Engineer: The target is the dual-action ribosomal maturation protein DarP, from bacteria.

Target sequence: MTDNSHQLDDINPHTGEPYKIRPNKTQLKREMKVLHDLGRELVELAQNKLDEVTLSERMYDAVVSAKKMKKAALQRQFRFISSIMDEEDVDTIQLELKQLALPQQKEVEALHQLENWRDQLIAGDNALIEQLVTEIEADRQHIRQLVRNANKETQQNKPPKSSRLLFQYLKELQENAE

Starting antibody Fv, numbered sequentially along each chain, heavy chain (HC) then light chain (LC): VH: QVQLVQSGAEVKKPGSSVKVSCKASGGSISSGAISWVRQAPGQGLEWMGWIFARFGWINYAQKFQGRVIITADESSNTAYMELNSLKSEDTAVYYCAKGEDGYFNVKRGIHGFYMGIWGQGTMVTVSS VL: DIVLTQTPLSLPVSLGDQASISCRSSQSYVDRLGRYLLHWYLQKPGQSPKLLIYKVSNRASGVPDRFSGSGSGTDFTLKISRVEAEDLGVYFCSQDNQGESFTFGAGTKLELK

In silico complex, binder last:
């Protein structure tokens, strides 16, 4: 009896709890794919990053060995890694992998935000000036001077000294506000 | 399947040292932490330290810091515990035990384990 | 330092009795999943300690289902539903301070009346 649809409402007479409902075929494939992808992610980590992930000794050995394998051997090793992944704390591994990415990702996003602010200010966005005065205690007059100088430098085809100073000023304000 | 076999009983004088061996079979001495635990006659269990030879990690109980040296020799598949400056209070059975179900992070060490496999014990008697 | 207080220190029983042993920790520790790092060992006369229960309630391989562990926080219990002759000996609780140190209780001697 491989189909449990006729047993969905049945109660286990020994425990008093409902029988567990088997996931549908697509959901089972998705869960197995998640475990397989996790194994690939571990093998692809640089060794110093892998050393920050909490693993059983068996999984650590399997992953380290996989880093040295190619082609058919590697594919067999991936299947092995996937087959033992259920014995690991998958939720903790996923959290640790996410945490390993946060400092670099957050740093890049912060730099992009600073670049966008600089460009918007130079383009004449007065509403952004008021936002920065309120949120990070920017000096309105200082920003306007830097913007005016940056535009003058652009018109005169000079090195963008004031644009760089504006970026650095915004960076210092953001670091102080955090 | 893994077995730990310890060296034989020893009688020592106060002020001397003892070195107890613990040989693994059916598994590697480097797999999991190897703990040393002692039991004085009629007394409870007292943890002395562990070694995780694979990563060169060693951890000593505060009470034994400076008197105990725990080592492992992977080529002979054997761990050792040396206790120096022996006193009559060091008379005890000394056990080695292999840790199981340990999760570890190479940067932060072991995140807990339990002692699943024990050696047979080594009686060390310290008397004048 | 952690103190594990076992009660009783001696537990006389008749074969077939239920037995209950308490372990109280002065401070508790958990693994990354929030499971308490508290374990139970049995030392039979003339033998090495052997693992019975790990992380509060998990039976070690080969341990009969008449042994059960429970508890949370700082209060933990080992129960034997029907004591058999092979269960006689000294029971130790143990706590793992996440690998930094290990503490054992003083032991509870389970013995015939």
């Amino acid at each position: 009896m491989t189909d449990n649809s006729h047993q969905l409402d049945d109660i286990n007479p020994h425990t008093g709890e409902p029988y567990k409902i088997r996931p549908n075929k697509t959901q089972l494939k998705r869960e197995m794919k998640v475990l397989h992808d996790l194994g690939r992610e571990l093998v692809e980590l640089a060794q110093n990053k892998l050393d920050e992930v909490t693993l059983s000794e068996r999984m650590y050995d399997a992953v380290v060995s996989a880093k040295k394998m190619k082609k058919a051997a590697l594919q067999r090793q991936f299947r092995f890694i996937s087959s033992i992944m259920d014995e690991e704390d998958v939720d903790t591994i996923q959290l640790e992998l996410k945490q390993l990415a946060l400092p670099q990702q957050k740093e890049v996003e912060a730099l992009h935000q600073l670049e966008n602010w600089r460009d918007q200010l130079i383009a004449g966005d007065n509403a952004l000036i008021e936002q920065l005065v309120t949120e990070i205690e920017a000096d309105r007059q200082h920003i306007r001077q830097l913007v005016r100088n940056a535009n003058k430098e652009t018109q005169q085809n000079k090195p963008p000294k004031s644009s760089r100073l504006l970026f650095q000023y915004l960076k210092e304000l953001q670091e102080n506000a955090e | 399947q893994v077995q730990l076999v310890q060296s034989g009983a020893e009688v020592k004088k106060p002020g001397s040292s003892v070195k107890v061996s613990c040989k693994a079979s059916g598994g590697s001495i480097s797999s999991g932490a190897i703990s040393w635990v002692r039991q004085a006659p009629g007394q409870g269990l007292e943890w002395m330290g562990w070694i995780f030879a694979r990563f060169g990690w060693i951890n000593y109980a505060q009470k034994f810091q400076g008197r105990v040296i725990i080592t492992a020799d992977e080529s002979s598949n054997t761990a050792y515990m040396e206790l120096n400056s022996l006193k009559s209070e060091d008379t005890a059975v000394y056990y080695c035990a292999k840790g199981e179900d340990g999760y570890f992070n190479v940067k932060r060490g072991i995140h807990g384990f339990y002692m699943g496999i024990w050696g047979q014990g080594t009686m060390v008697t310290v008397s004048s | 330092d952690i103190v594990l207080t076992q009660t009783p220190l001696s537990l006389p029983v008749s074969l077939g009795d239920q037995a209950s042993i308490s372990c109280r920790s002065s401070q508790s520790y958990v693994d990354r999943l929030g499971r308490y790092l508290l374990h139970w060992y049995l030392q039979k006369p003339g033998q090495s300690p052997k693992l019975l229960i790990y992380k509060v309630s998990n039976r070690a391989s080969g341990v009969p289902d008449r042994f059960s562990g429970s508890g949370s926080g700082t209060d933990f219990t080992l129960k034997i539903s029907r004591v058999e002759a092979e269960d006689l000996g000294v029971y130790f609780c143990s706590q793992d301070n996440q690998g930094e140190s290990f503490t054992f209780g003083a032991g509870t001697k389970l013995e015939l009346k």

Every structure and every effect on binding discussed here is computed by a structure prediction model that scores the interface; nothing is measured. The first variant carries HC G32N and HC R54Q. What do the old residues touch, and what is the outcome?

Analyst: HC Gly32 makes a backbone hydrogen bond to target Glu57. HC Arg54 packs against target Glu57 and Tyr60 and forms salt bridges with target Glu57 and Asp61. The pair is predicted to impair binding, so the starting design remains the current lead. Neither new side chain is placed reliably. Glutamine is polar but uncharged, so it cannot replace the salt bridges, which is a likely part of the loss; the share due to Asn32 is unknown.

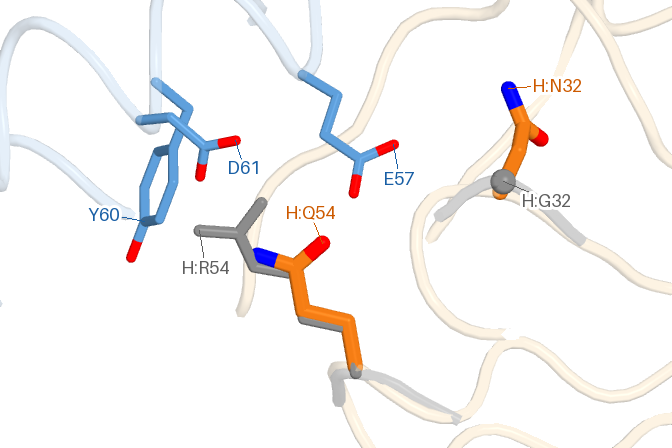
HC R54Q and HC G32N near target Glu57, Tyr60 and Asp61, with the old side chains in gray, the new ones in orange and the target's residues in blue. Throughout, dashed lines are the polar contacts of just the one model drawn; only those that persist from model to model count as bonds in the text.

Engineer: Next, from the same starting design, HC F104K and HC V106N. What is at stake there?

Analyst: Both residues pair with the target backbone, HC Phe104 with Leu55 and HC Val106 with Asp51. Phe104 also packs on target Ser56, Glu57 and Tyr60, and Val106 on target Asp51 and Tyr60. The predicted effect is strongly negative, and the current lead stays. The model settles on no dependable position for either replacement. Both edits trade a hydrophobic side chain for a polar one beside Tyr60, which probably costs packing, though the two cannot be separated.

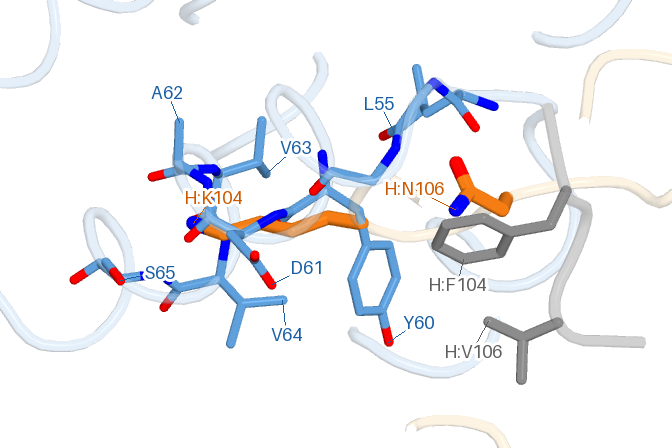
HC F104K and HC V106N, drawn with target Leu55, Glu57, Tyr60 and neighbouring residues.

Engineer: The next variant also edits position 104, with HC F104N, and adds HC R108Y. Does Arg108 do anything in the current lead?

Analyst: It has no steady contact with the target, while Phe104 has the backbone pairing and packing just described. This variant is expected to be a much weaker binder and is not carried forward. Again the new side chains have no trustworthy placement. Asparagine, like lysine, is a polar stand-in for a hydrophobic residue, so lost packing at 104 is a reasonable suspicion, but Tyr108 may contribute.

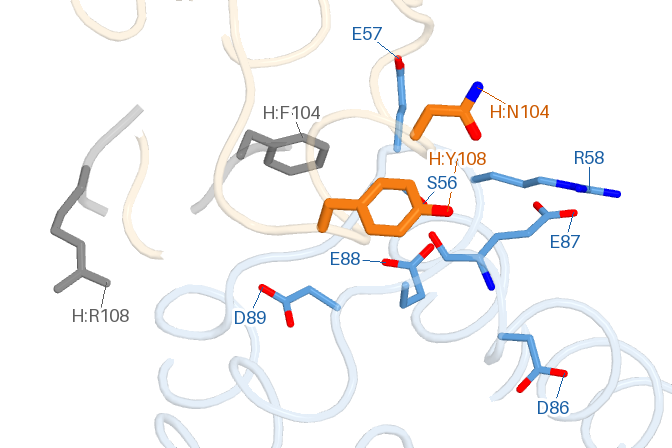
HC F104N and HC R108Y, drawn with target Ser56, Glu57, Glu87, Glu88 and neighbouring residues.

Engineer: Position 104 again, now as HC F104I, together with HC K107S. What does Lys107 contribute?

Analyst: HC Lys107 pairs with the target backbone at Asp51, packs on target Asp51 and Glu52, and forms a salt bridge with Glu52. The variant is predicted to improve binding and becomes the current lead. Ile104 keeps the backbone pairing with Leu55 and packs on Glu57. Ser107 keeps its backbone pairing and exchanges the salt bridge for a hydrogen bond to Glu52. Nearby, HC Gly102 gains backbone hydrogen bonds with Glu57 and HC Ile110 packs on it, while HC Arg54 loses its salt bridge with Glu57 but not the one with Asp61. Ile104 stays hydrophobic, which may be why this change at 104 is tolerated; the contacts don't show which edit brings the gain.

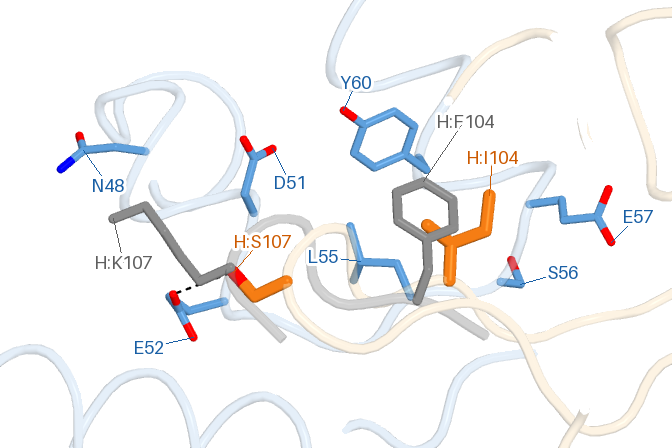
HC F104I and HC K107S, drawn with target Asp51, Glu52, Leu55, Glu57 and neighbouring residues.

Engineer: On that new lead, the next variant combines HC V106R with LC L33D. What are the old contacts?

Analyst: HC Val106 still pairs with the backbone of target Asp51 and packs on Asp51 and Tyr60; LC Leu33 packs on target Asp89. Binding is predicted to be far weaker, and the current lead is kept. Neither new residue is modelled with confidence. On the light chain, Asp33 puts a negative charge near a negatively charged target residue, so repulsion is plausible. Arg106 is much larger than valine and may not fit, but the shares can't be divided.

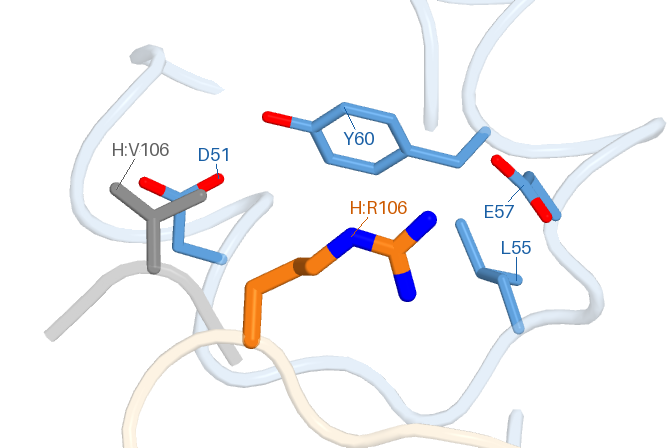
HC V106R, drawn with target Asp51, Leu55, Glu57 and Tyr60.

Engineer: Now HC R54E with HC I104R, which reverses the charge at 54 and adds one at 104.

Analyst: In the current lead, Arg54 packs on target Tyr60 and holds a salt bridge with Asp61, while Ile104 pairs with Leu55 and packs on Glu57. The predicted effect is negative by a wide margin, and the edits are dropped. The model commits to no position for either side chain. Glu54 would face acidic target residues with a like charge, a probable source of trouble, and Arg104 gives up a hydrophobic side chain.

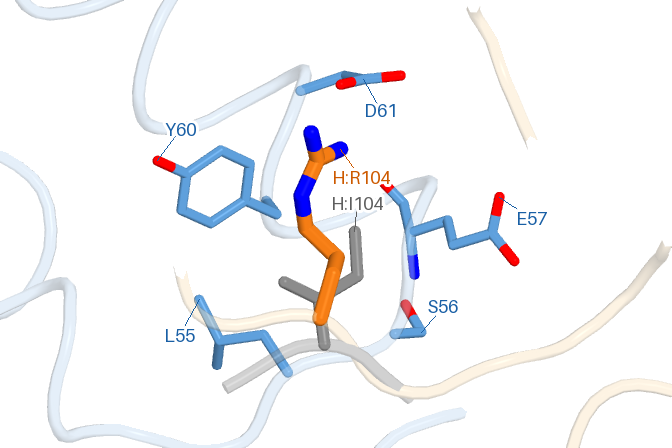
HC I104R, drawn with target Leu55, Ser56, Glu57, Tyr60 and Asp61.

Engineer: A milder pair follows: HC R54K and HC V106A. Are the starting contacts the same?

Analyst: Yes: Arg54 on Tyr60 and Asp61, Val106 on Asp51 and Tyr60. This variant is expected to be a weaker binder, so the current lead stands. Lys54 keeps the salt bridge with Asp61 but no longer packs on Tyr60. Ala106 keeps the backbone pairing and packing at Asp51, yet also loses Tyr60, although Ile104 now reaches that tyrosine. Alanine is smaller than valine, so thinner packing is a likely reason, with Lys54 a possible contributor.

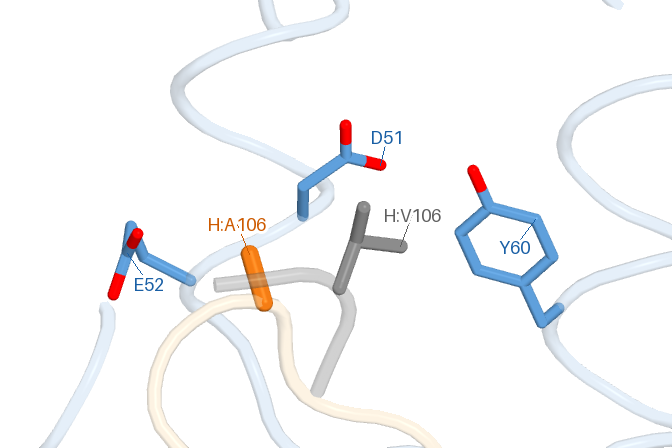
HC V106A, drawn with target Asp51, Glu52 and Tyr60.

Engineer: The next two edits each swap an acidic residue for glycine: HC E100G and LC D96G. Do those residues touch the target?

Analyst: Only marginally. HC Glu100 grazes target Glu57, and LC Asp96 has no steady contact. The pair is predicted to improve binding and is the current lead from here on. Neither glycine makes a steady contact of its own. Around Glu57, however, HC Ser31 gains a hydrogen bond, HC Gly32 a backbone hydrogen bond and HC Arg54 a salt bridge, while the Gly102 backbone bond to Glu57, Ile110 packing and LC Arg32 packing on Thr54 are lost. Removing negative charge from a binder that faces an acidic surface may help, but neither edit is tested alone.

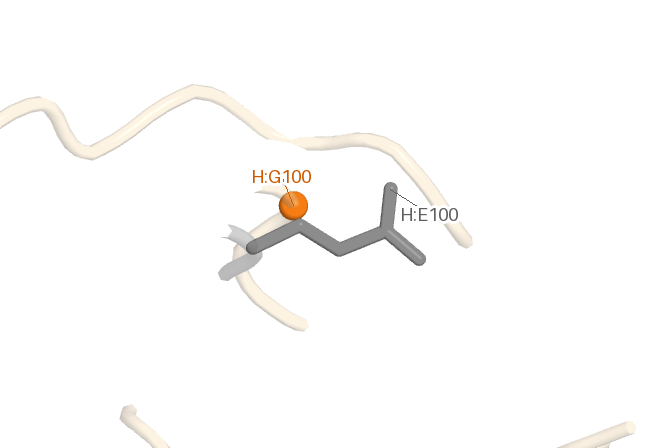
HC E100G, in a region where no target residue is close enough to be drawn.

Engineer: HC R54K returns, this time with HC M115F.

Analyst: In the current lead, Arg54 forms salt bridges with target Glu57 and Asp61; Met115 has no steady target contact. Predicted binding is essentially unchanged, so the lead is not replaced. Lys54 keeps both salt bridges and packs on Glu57, Phe115 stays out of contact, and LC Leu33 loses its packing on target Asp91. Lysine carries the same positive charge as arginine, which probably explains why so little changes.

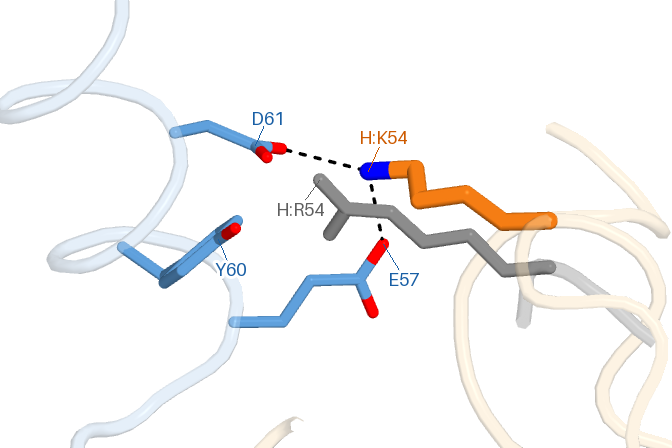
HC R54K, drawn with target Glu57, Tyr60 and Asp61.

Engineer: What about HC R54H combined with HC N105S?

Analyst: Arg54 has the two salt bridges just mentioned. HC Asn105 uses its side chain to hydrogen-bond the backbone of target Glu52, also hydrogen-bonds Thr54, and packs on both. The variant is predicted to impair binding severely and is set aside. Neither replacement has a firm placement. Serine is polar but shorter than asparagine, so it may not sustain both interactions, and histidine is less dependably charged than arginine. Which matters more is unresolved.

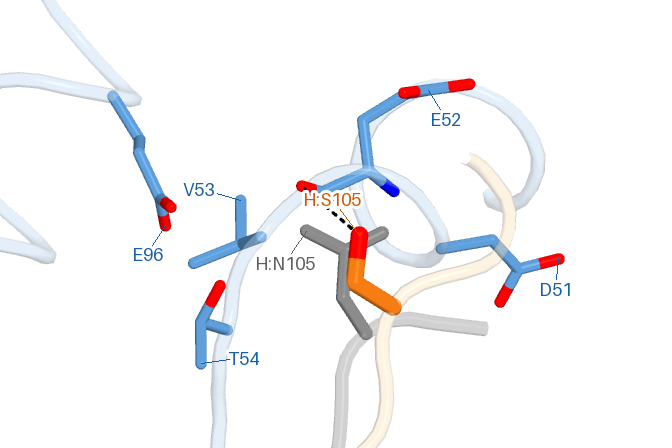
HC N105S, drawn with target Asp51, Glu52, Val53, Thr54 and Glu96.

Engineer: The same asparagine goes the other way in size with HC N105W, alongside HC R108Y.

Analyst: Asn105 has the Glu52 and Thr54 contacts described above, and in this lead HC Arg108 forms a salt bridge with target Glu96. Much weaker binding is predicted, and the lead holds. The new side chains again lack a reliable position. Tryptophan is far bulkier than asparagine and lacks its amide, while Tyr108 cannot replace arginine's charge; either could be responsible.

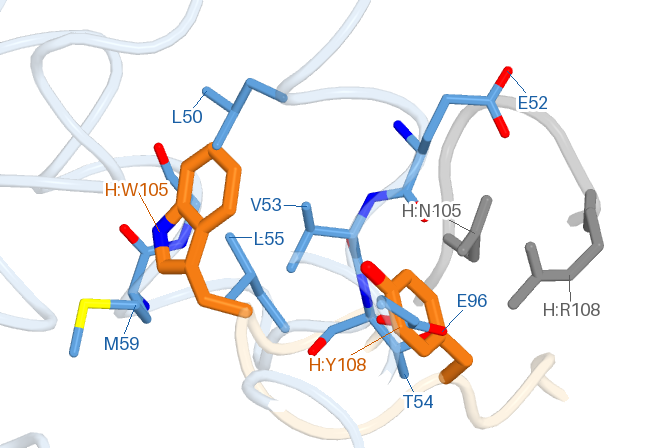
HC N105W and HC R108Y, drawn with target Glu52, Thr54, Leu55, Tyr60, Glu96 and neighbouring residues.

Engineer: Two tyrosines come next, HC S30Y and HC G102Y. How close are the old residues?

Analyst: Both are marginal: Ser30 just reaches target Glu57, and Gly102 lightly touches Leu55, Ser56 and Glu57. This is expected to be a stronger binder, and it takes over as the current lead. Tyr102 now hydrogen-bonds Glu57, whereas Tyr30 has no steady contact. The Gly32 backbone bond and HC Phe52 packing, both at Glu57, disappear. Tyrosine offers a hydroxyl that glycine lacks, so the new bond is a plausible part of the gain, though Tyr30 is not ruled out.

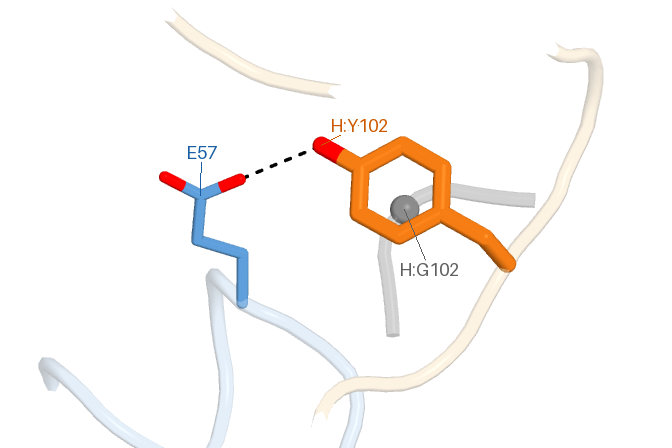
HC G102Y, drawn with target Glu57.

Engineer: On this lead, the next variant has HC S107F and LC Y54F.

Analyst: HC Ser107 pairs with the backbone of target Asp51, adds a side-chain hydrogen bond to that backbone, and packs on Glu52. LC Tyr54, a framework residue, has no steady target contact. The predicted effect is strongly negative; the lead is unchanged. Phe107 packs on Asp51 and Glu52 but has none of the hydrogen bonds, and Phe54 remains away from the target. A large nonpolar ring beside acidic residues is a likely poor match, so suspicion falls mainly on 107.

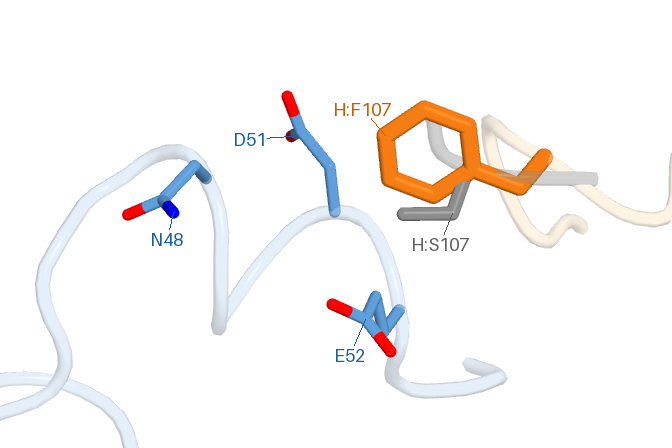
HC S107F, drawn with target Asn48, Asp51 and Glu52.

Engineer: Position 107 gets another nonpolar side chain in HC S107M, with HC G32S.

Analyst: Ser107 has the contacts just given, and Gly32 only brushes target Glu57. Binding is predicted to be far weaker, so this pair is not kept. Met107 retains the backbone pairing and packs on Asp51 and Glu52, but the side-chain hydrogen bond is gone. Ser32 still only brushes Glu57. The binder also shifts, losing the Ser31 hydrogen bond and Arg54 packing at Glu57. Methionine cannot replace serine's polar contact, a probable factor, but Ser32 may share the blame.

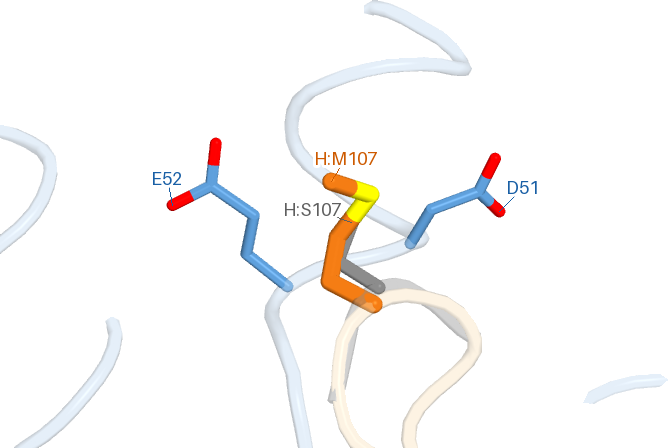
HC S107M, drawn with target Asp51 and Glu52.

Engineer: HC N105G now comes with LC L33Q. What does the leucine touch in this lead?

Analyst: LC Leu33 packs on target Asp91, Thr92 and Leu95, and HC Asn105 still has its Glu52 and Thr54 contacts. The variant is expected to be a much weaker binder and is discarded. Both new residues are left without a convincing position. Glycine has no side chain to make asparagine's hydrogen bonds, and glutamine is a polar substitute for a hydrophobic residue; each is a credible cause.

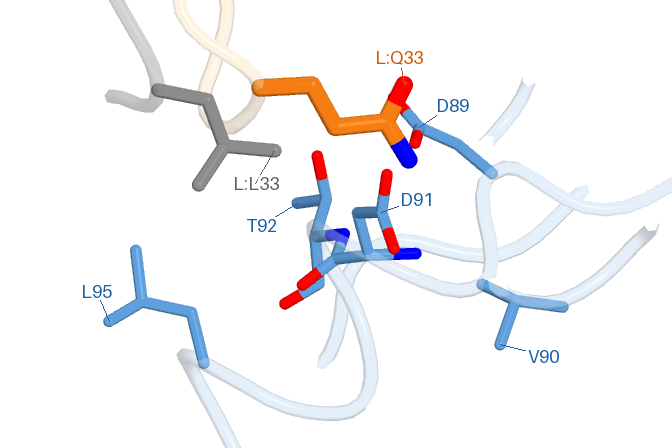
LC L33Q, drawn with target Asp89, Val90, Asp91, Thr92 and Leu95.

Engineer: Then HC G32F with LC R35P.

Analyst: Gly32 barely meets target Glu57, while LC Arg35 forms a salt bridge with Asp89 and a hydrogen bond to Thr92. The pair is predicted to impair binding by a large margin, and the lead stays. Neither Phe32 nor Pro35 holds a steady contact. The whole pose moves: the Ser31 bond to Glu57 and LC Arg32 bond to Gln99 are lost, and HC Lys98 sits near the like-charged target Lys20. Proline cannot supply arginine's charge, but Phe32 could equally drive the shift.

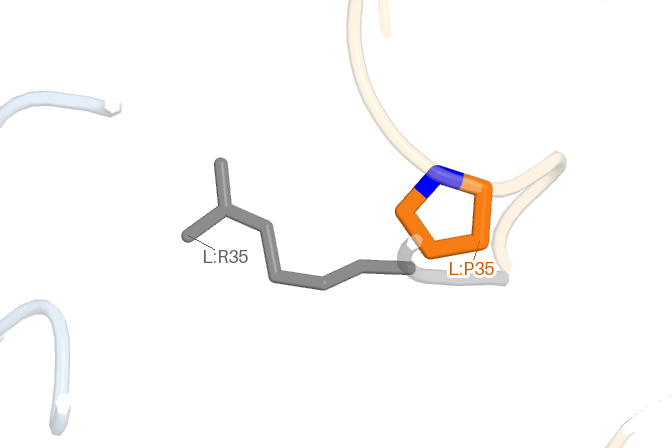
LC R35P, in a region where no target residue is close enough to be drawn.

Engineer: And HC R54K with LC R32Y?

Analyst: Arg54 packs on target Glu57 and has salt bridges with Glu57 and Asp61. LC Arg32 packs on and forms a salt bridge with Glu96, and hydrogen-bonds Gln99. The prediction shows practically no change, so the current lead is retained. Lys54 keeps both salt bridges, and Tyr32 switches to packing on and hydrogen-bonding Thr54. The pose shifts, with contacts gained at Glu57 and Tyr60 and others lost at Glu88 and Asp91. Lysine's preserved charge and tyrosine's new polar contact may offset what is lost.

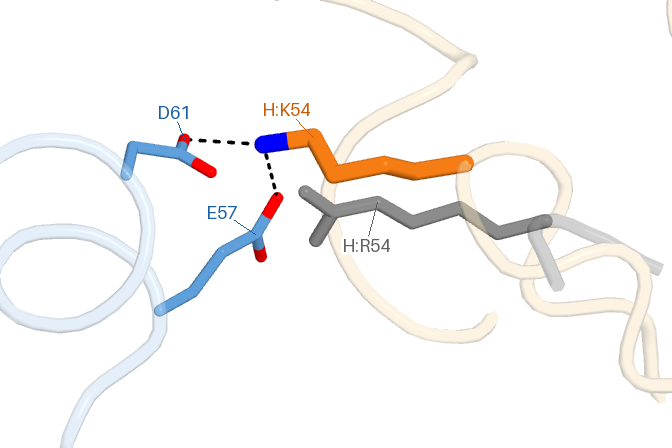
HC R54K, drawn with target Glu57 and Asp61.

Engineer: Which design is the overall best, and how does it differ from the start?

Analyst: It is the variant that introduced the two tyrosines. It carries HC S30Y, E100G, G102Y, F104I and K107S plus LC D96G, and is predicted to be a far stronger binder than the starting design.

Final design, HC then LC: VH: QVQLVQSGAEVKKPGSSVKVSCKASGGSIYSGAISWVRQAPGQGLEWMGWIFARFGWINYAQKFQGRVIITADESSNTAYMELNSLKSEDTAVYYCAKGGDYYINVSRGIHGFYMGIWGQGTMVTVSS VL: DIVLTQTPLSLPVSLGDQASISCRSSQSYVDRLGRYLLHWYLQKPGQSPKLLIYKVSNRASGVPDRFSGSGSGTDFTLKISRVEAEDLGVYFCSQGNQGESFTFGAGTKLELK

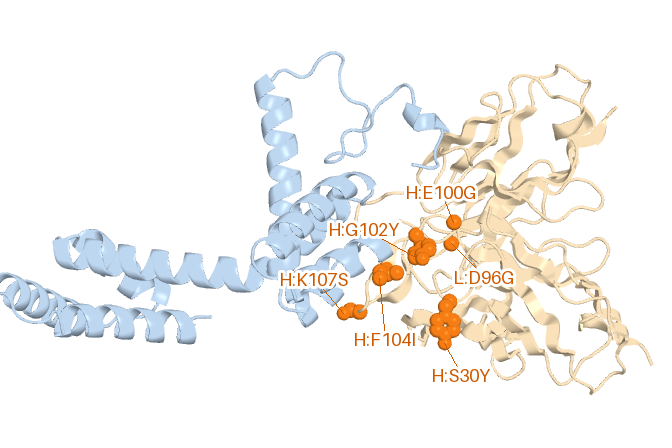
The whole final complex, with the target in pale blue, the binder in pale orange and the side chains that differ from the start as orange spheres.

Engineer: So what does this target want from a binder?

Analyst: The predictions favor a heavy-chain loop, residues 102 to 107, lying along target residues Asp51 to Tyr60, with the light chain supporting it around Asp89 to Gln99. At HC 104 they favor a hydrophobic side chain: isoleucine appears in an improved pair, while lysine, asparagine and arginine all appear in much weaker ones. HC 106 looks best as valine, since asparagine, arginine and even the smaller alanine accompany losses. HC 105 seems to need asparagine, as serine, tryptophan and glycine all coincide with large losses. At HC 107, small, polar serine is favored over phenylalanine or methionine.

The site is rich in acidic residues, so HC 54 should stay positively charged. Lysine there is neutral in two variants and part of a weaker one, whereas glutamine, histidine and glutamate appear only in losing pairs. Tyrosine at HC 102 is promising for its bond to Glu57. On the light chain, Leu33 and Arg35 are best kept, while position 32 seems to accept arginine or tyrosine. Avoid adding acidic side chains facing this surface, polar replacements at the hydrophobic positions, and bulk at 105 or 107. Since every variant carries two edits, these are patterns across pairs, not proof for any single residue.